# Changes to a nanobody designed against FlbT

The target is the flagellar biosynthesis repressor FlbT from an unclassified Methylobacterium.

Target sequence: MPLRLTIKPQERLIINGAILRNGGSHTISLIVETQCQFLRESELVNESEADTPCKKICLTLQVLHLSEDPTEVTNLFFAQAVEVMRLLPSSAPFLLQIQEHLAAEQTYAAIKVGKQLMFHERDMLGSRKSSSAA

Starting nanobody, numbered sequentially along the chain: QVQLQESGGGLVQPGGSLRLSCAASGRIFFIKEMSWFRQAPGKEREFVAVARRSGGRTFYADSVQGRFTVSRDDAKNTVYLQMNSLKPEDTAVYYCAIKYLTYSGSPHDYWGQGTQVTVSA

All structures, and all judgments that a change strengthens, weakens or preserves binding, are computed rather than measured.

## Phenylalanine 30 to aspartate, serine 54 to alanine, serine 104 to glycine

With these changes in place, the target is predicted to be engaged worse than by the parent sequence, here the starting nanobody. Beforehand, Phe30 in CDR1 rests against target Glu72 and Leu76, Ser54 in CDR2 grazes target Glu72 and Asn75, and Ser104 in CDR3 meets target Ile14. The candidate cannot be placed reliably. Repulsion between the aspartate and Glu72 is plausible, but is not tested alone.

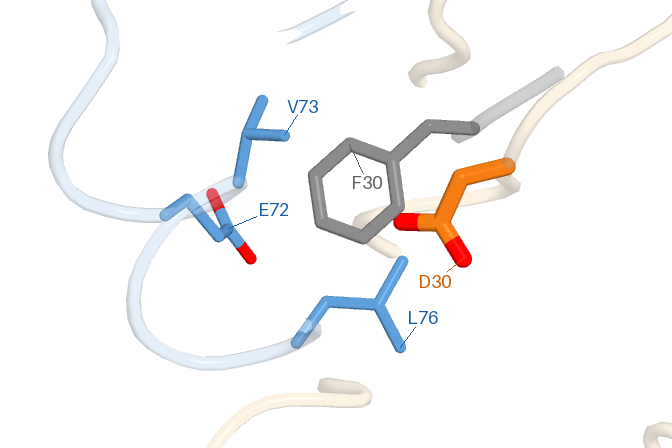
Phenylalanine 30 to aspartate, with the old side chain gray, the new one orange, and target Glu72, Val73 and Leu76 blue. Throughout, dashed lines are the polar contacts of just the one model drawn; the discussion ignores those that don't recur across predictions.

## Lysine 32 to glutamine, tyrosine 103 to phenylalanine, serine 104 to glycine

Per the model, this combination probably impairs recognition of the target. Gln32 in CDR1 gains a hydrogen bond to target Glu72 but lacks lysine's complementary charge. Phe103 in CDR3 keeps the ring's contacts with target Glu47 and Leu59, while Gly104 only brushes target Ile14, Gly17 and Leu66. Lost charge or looser packing could be responsible.

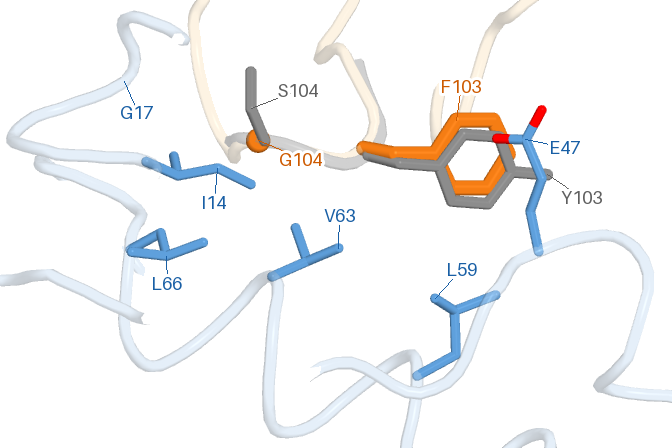
Tyrosine 103 to phenylalanine and serine 104 to glycine, with target Ile14, Glu47, Leu59 and Leu66.

## Phenylalanine 29 to tyrosine, lysine 32 to glycine, leucine 101 to phenylalanine

With these changes applied, binding is predicted to be reduced. In the parent sequence, Phe29 in CDR1 covers target Leu59, Thr60, Val63 and Leu76, Lys32 lies against target Glu72, and Leu101 in CDR3 makes only marginal contact. No dependable complex emerges for the candidate. A hydroxyl on a largely nonpolar patch, the missing lysine and extra bulk at position 101 are all possible causes.

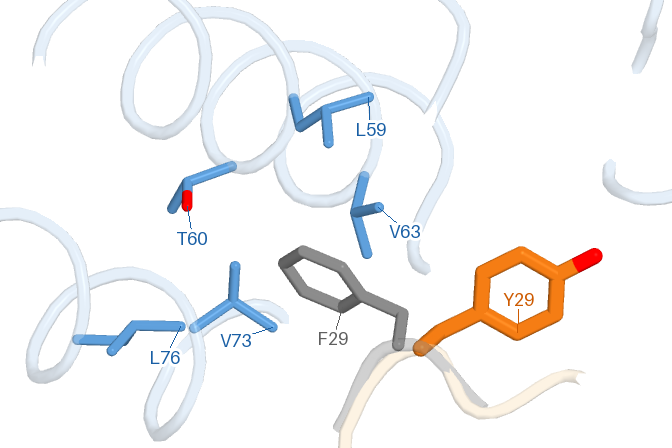
Phenylalanine 29 to tyrosine, overlaid on the parent pose, with target Leu59, Thr60, Val63 and Leu76.

## Serine 54 to alanine

With alanine at position 54, the target is expected to be engaged about as well as by the parent sequence. The serine skims target Glu72 and Asn75, and the alanine skims Glu72 alone. The hydroxyl appears to contribute little, and the parent sequence is retained.

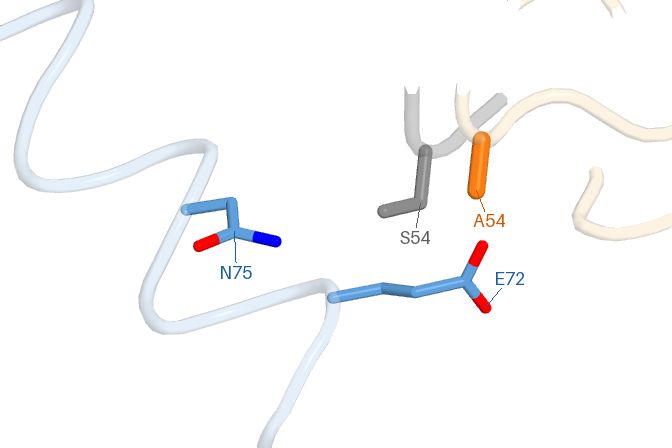
Serine 54 to alanine, with target Glu72 and Asn75.

## Serine 104 to leucine

Per the model, changing serine 104 to leucine probably enhances recognition of the target. Where serine rests only on target Ile14, leucine also reaches Ile19, Leu44 and Leu66. Binder Tyr103 additionally gains a backbone hydrogen bond to target Gln62. The larger nonpolar side chain likely fills a hydrophobic site that serine leaves open. This candidate becomes the parent sequence.

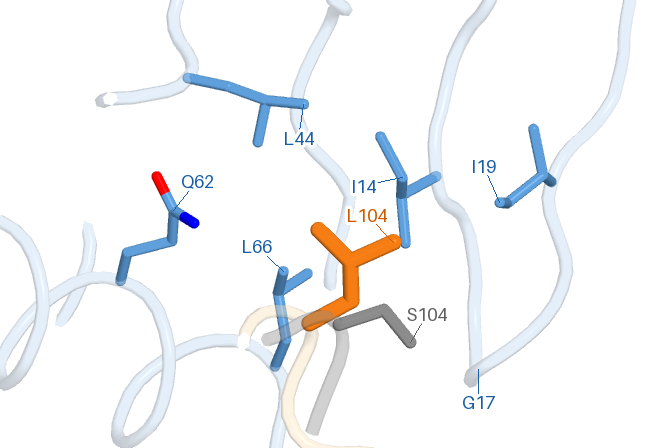
Serine 104 to leucine, with target Ile14, Ile19, Leu44, Gln62 and Leu66.

## Phenylalanine 30 to isoleucine

With isoleucine introduced at position 30, predicted binding is roughly maintained. The side chain stays against target Glu72 but gives up Leu76, while binder Lys32 gains a hydrogen bond to the backbone of target Asp69. Loss and gain may offset each other. The change is not carried forward.

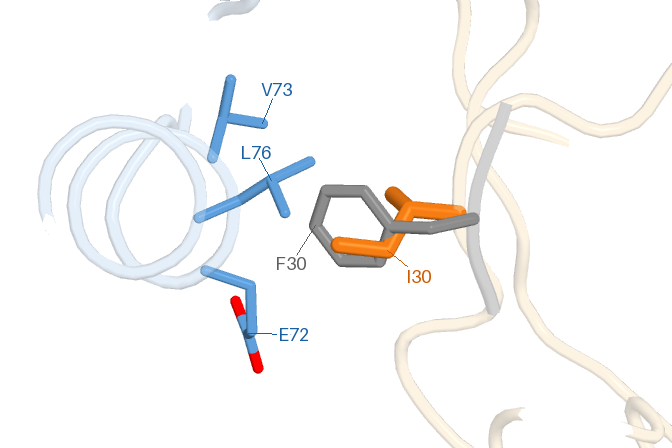
Phenylalanine 30 to isoleucine, with target Glu72, Val73 and Leu76.

## Phenylalanine 30 to tyrosine, serine 54 to alanine, aspartate 109 to threonine

With these changes in place, the target is predicted to be engaged better than by the parent sequence. Tyr30 lies against target Glu72 and Leu76 as phenylalanine does, and Ala54 keeps the contact that serine now makes with Glu72. Position 109 in CDR3 has no lasting contact in either form. The contacts do not explain the gain, and all three changes are carried forward together.

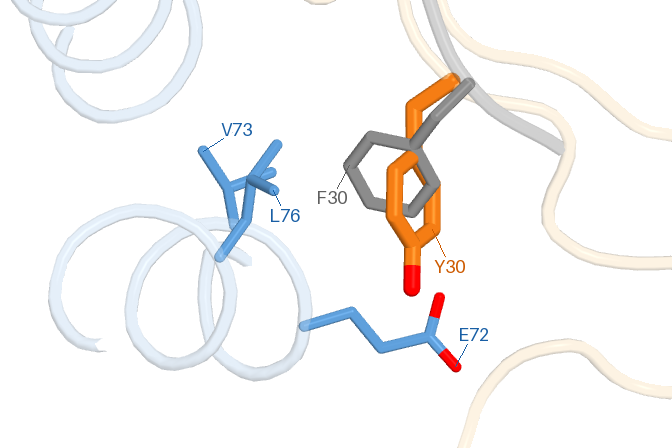
Phenylalanine 30 to tyrosine, with target Glu72, Val73 and Leu76.

## Phenylalanine 29 to tryptophan, tyrosine 30 to phenylalanine, leucine 104 to glutamate

Per the model, this set probably impairs recognition severely. All three parent residues press against the target, and the candidate has no trustworthy binding arrangement. Glutamate would bring a charge among target Ile14, Ile19, Leu44 and Leu66, a likely penalty. Tryptophan could also crowd the patch around target Val63, so the causes cannot be separated.

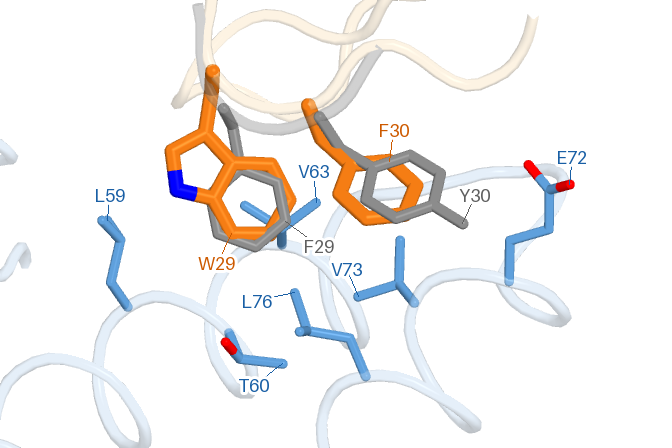
Phenylalanine 29 to tryptophan and tyrosine 30 to phenylalanine, with target Leu59, Val63, Glu72 and Leu76.

## Tyrosine 103 to phenylalanine

With this change applied, binding is expected to be maintained. Both rings lie on target Glu47 and Leu59, and the hydrogen bond to target Gln62 survives, as it uses the binder's backbone. The hydroxyl seems dispensable, but its removal offers no clear gain and tyrosine stays.

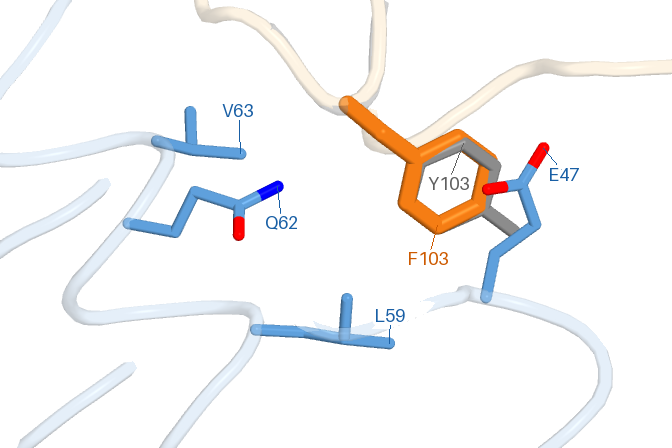
Tyrosine 103 to phenylalanine, with target Glu47, Leu59, Gln62 and Val63.

## Lysine 32 to arginine, arginine 57 to serine, proline 107 to aspartate

With these changes in place, modelled engagement of the target is better than for the parent sequence. Lys32 merely leans on target Glu72, whereas Arg32 forms a salt bridge with it and a hydrogen bond to the backbone of target Asp69. Arginine's broad guanidinium group can serve both partners, which may outweigh the contacts lost between binder Phe29 and target Leu59 and between binder Leu104 and target Leu66.

Positions 57 in CDR2 and 107 in CDR3 make no persistent contact before or after, although they could contribute indirectly. All three changes enter the parent sequence.

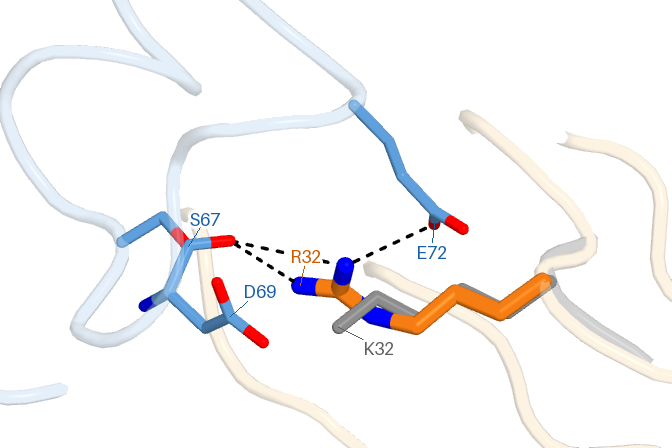
Lysine 32 to arginine, with target Ser67, Asp69 and Glu72.

## Arginine 32 to lysine, tyrosine 103 to histidine, glycine 105 to glutamate

Per the model, these changes probably impair recognition greatly. They replace the arginine that links target Asp69 and Glu72, shrink the ring on target Glu47 and Leu59, and add an acid where Gly105 in CDR3 skims target Val63, Leu66, Ser67 and Glu68. Each could hurt, and the candidate's placement is too uncertain to distinguish them.

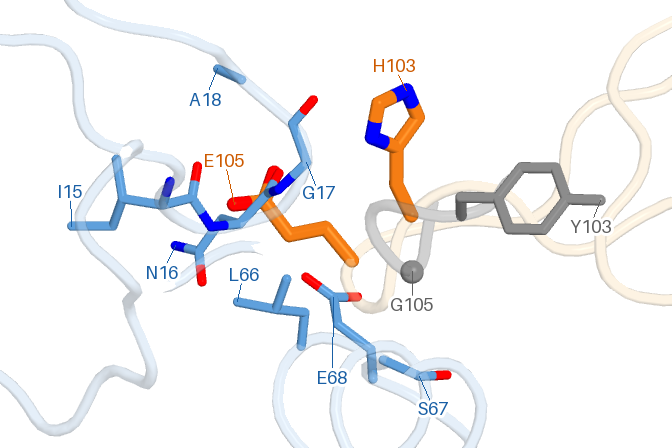
Tyrosine 103 to histidine and glycine 105 to glutamate, overlaid on the parent pose, with target Gly17, Leu66, Ser67 and Glu68.

## Glycine 105 to asparagine

With asparagine introduced at position 105, predicted binding is sharply reduced. It presses on target Val63, Leu66 and Ser67, which glycine only grazes, and hydrogen bonds to the Leu66 backbone. However, the hydrogen bonds from binder Arg32 to target Asp69 and from binder Tyr103 to target Gln62 disappear. The side chain may act as a wedge, making local contacts at the expense of the wider fit.

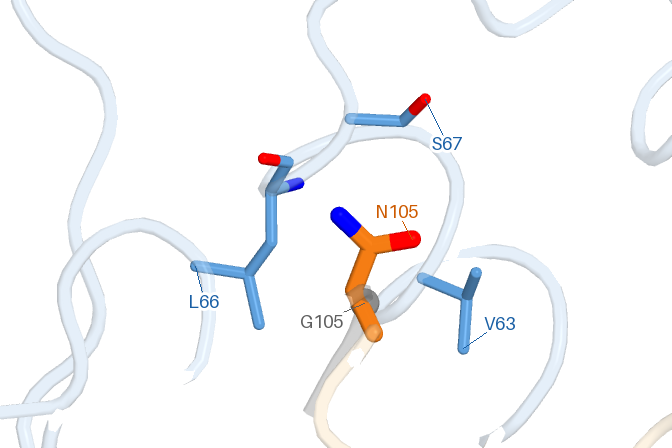
Glycine 105 to asparagine, with target Val63, Leu66 and Ser67.

## Arginine 27 to tryptophan, phenylalanine 29 to tryptophan, leucine 101 to isoleucine

With these changes in place, the target is predicted to be engaged worse than by the parent sequence. The salt bridge from Arg27 in CDR1 to target Glu47 is lost, and Trp27 finds no stable partner. Trp29 adds target Leu59 to its contacts, binder Tyr30 and Arg32 gain packing, and Ile101 remains peripheral. The extra packing may fail to repay the missing charge pair, though no change is isolated.

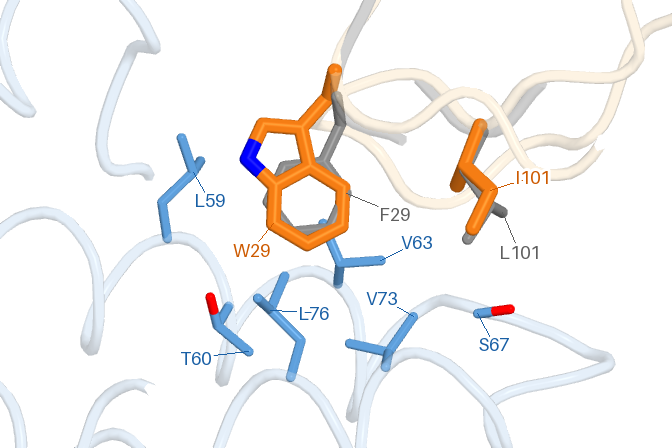
Phenylalanine 29 to tryptophan and leucine 101 to isoleucine, with target Leu59, Val63, Val73 and Leu76.

## Tyrosine 30 to valine

Per the model, changing tyrosine 30 to valine probably impairs recognition. Tyrosine rests on target Glu72, whereas valine scarcely reaches Glu72 or Leu76. Binder Arg32, Arg53 and Leu101 gain packing on target Asp69, Glu72 and Val63, respectively, without making up the difference. Since isoleucine is tolerated in an earlier parent sequence, valine may simply be too short.

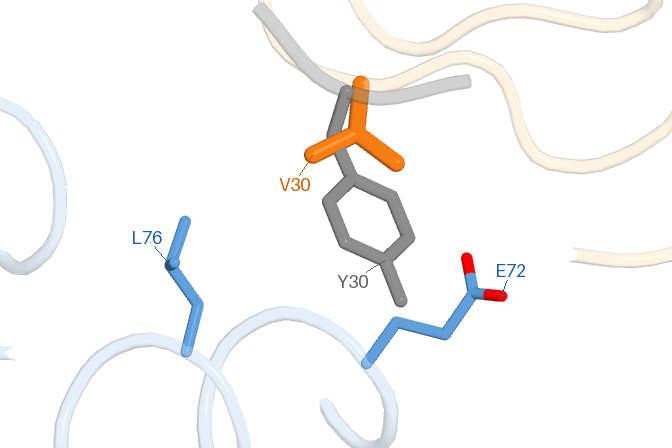
Tyrosine 30 to valine, with target Glu72 and Leu76.

## Glycine 105 to alanine

With this change applied, binding is expected to be reduced. The new methyl group meets target Val63, Leu66 and Ser67, and binder Tyr30 gains a hydrogen bond to target Glu72. Yet binder Arg32 again loses its bond to the backbone of target Asp69, suggesting that even a minimal side chain here disturbs the fit.

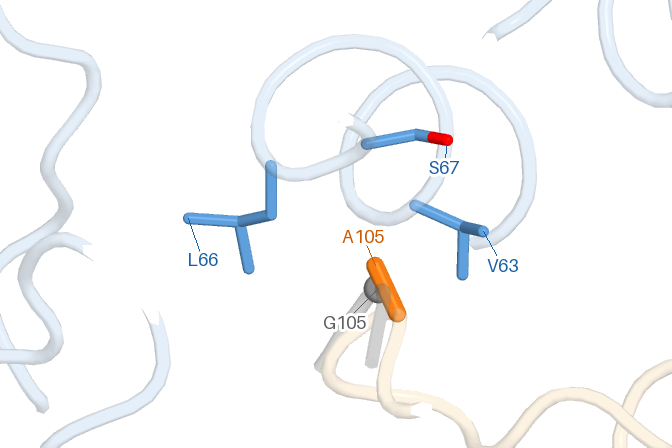
Glycine 105 to alanine, with target Val63, Leu66 and Ser67.

## Arginine 32 to lysine, threonine 102 to leucine, glycine 105 to tyrosine

With these changes in place, computed engagement is far worse than for the parent sequence. No reliable complex is obtained. Tyrosine probably crowds a position where even alanine is unfavorable. Replacing the arginine that holds target Asp69 and Glu72, or enlarging Thr102 of CDR3, which brushes target Val63, may add to the cost.

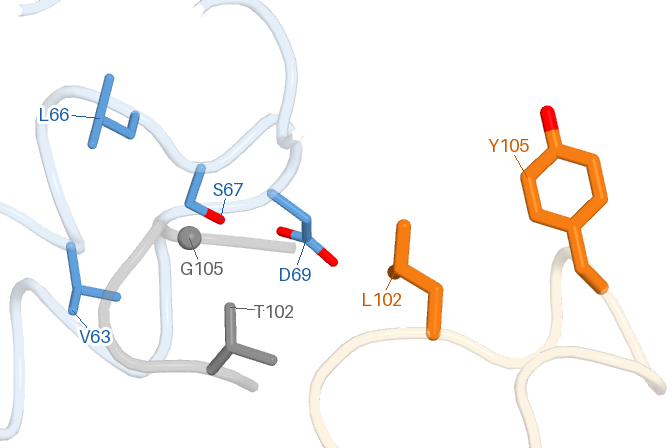
Glycine 105 to tyrosine and threonine 102 to leucine, overlaid on the parent pose, with target Val63, Leu66, Ser67 and Asp69.

## Tyrosine 103 to phenylalanine, alongside Arg32

Per the model, this change probably leaves recognition intact in the current parent sequence too. Packing on target Glu47 and Leu59 and the backbone hydrogen bond to target Gln62 all persist, again pointing to the ring as the useful part of the side chain. The change is not adopted.

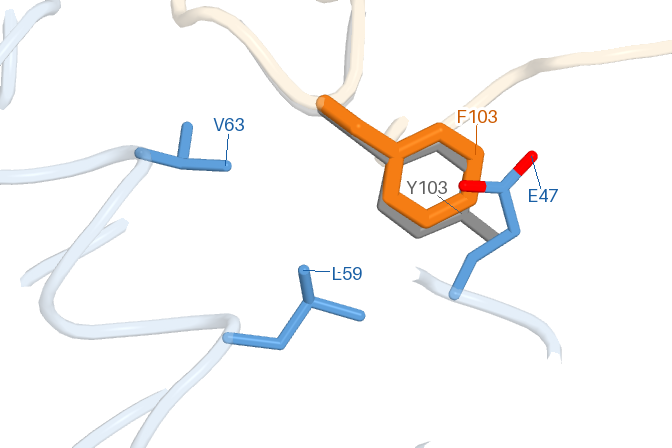
Tyrosine 103 to phenylalanine, with target Glu47, Leu59 and Val63.

## Tyrosine 30 to histidine, arginine 32 to glutamate, tyrosine 103 to asparagine

With these changes applied, predicted binding is greatly reduced, and the candidate cannot be positioned with confidence. Glu32 would face the like charges of target Asp69 and Glu72, His30 offers Glu72 a smaller ring, and Asn103 has no ring for target Glu47 and Leu59. Repulsion and lost packing may both contribute.

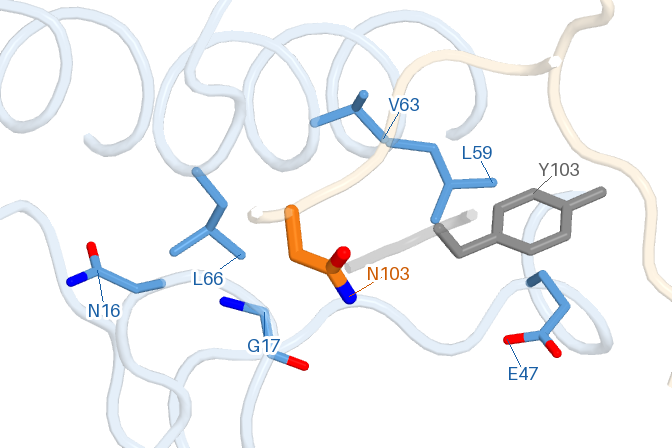
Tyrosine 103 to asparagine, overlaid on the parent pose, with target Glu47, Leu59, Val63 and Leu66.

## The resulting design and what FlbT favors

The best design overall is: QVQLQESGGGLVQPGGSLRLSCAASGRIFYIREMSWFRQAPGKEREFVAVARRAGGSTFYADSVQGRFTVSRDDAKNTVYLQMNSLKPEDTAVYYCAIKYLTYLGSDHTYWGQGTQVTVSA

It differs from the start by Tyr30, Arg32, Ala54, Ser57, Leu104, Asp107 and Thr109. It is predicted to bind far better, with a confidently modelled interface.

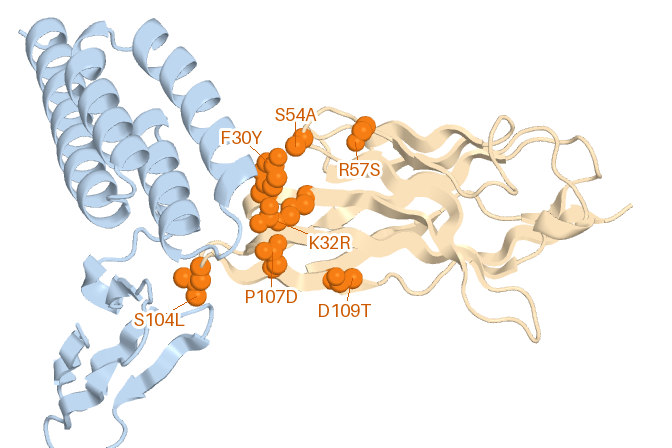
The whole final complex, with the target pale blue, the binder pale orange and side chains that differ from the start as orange spheres.

The predictions favor hydrophobic packing supported by positive charges. Binder Phe29 covers target Thr60, Val63, Val73 and Leu76, and Leu104 occupies the nonpolar site formed by target Ile14, Ile19 and Leu44. Position 103 suits either tyrosine or phenylalanine, with its ring on target Glu47 and Leu59 and its backbone bonded to Gln62. Binder Arg27 pairs with target Glu47, while Arg32 and the unchanged Arg52 pair with target Glu72, and Arg32 also reaches the backbone of target Asp69. Position 30 appears to need enough length to rest on Glu72, which binder Ala54 also touches.

The predictions disfavor adding a side chain at binder Gly105, even one that makes new contacts, and shortening position 30 to valine. Less certainly, because the evidence comes from combined changes, they also disfavor acids at positions 30, 32 and 104, smaller polar residues at 103, and replacement of Arg27 or Phe29.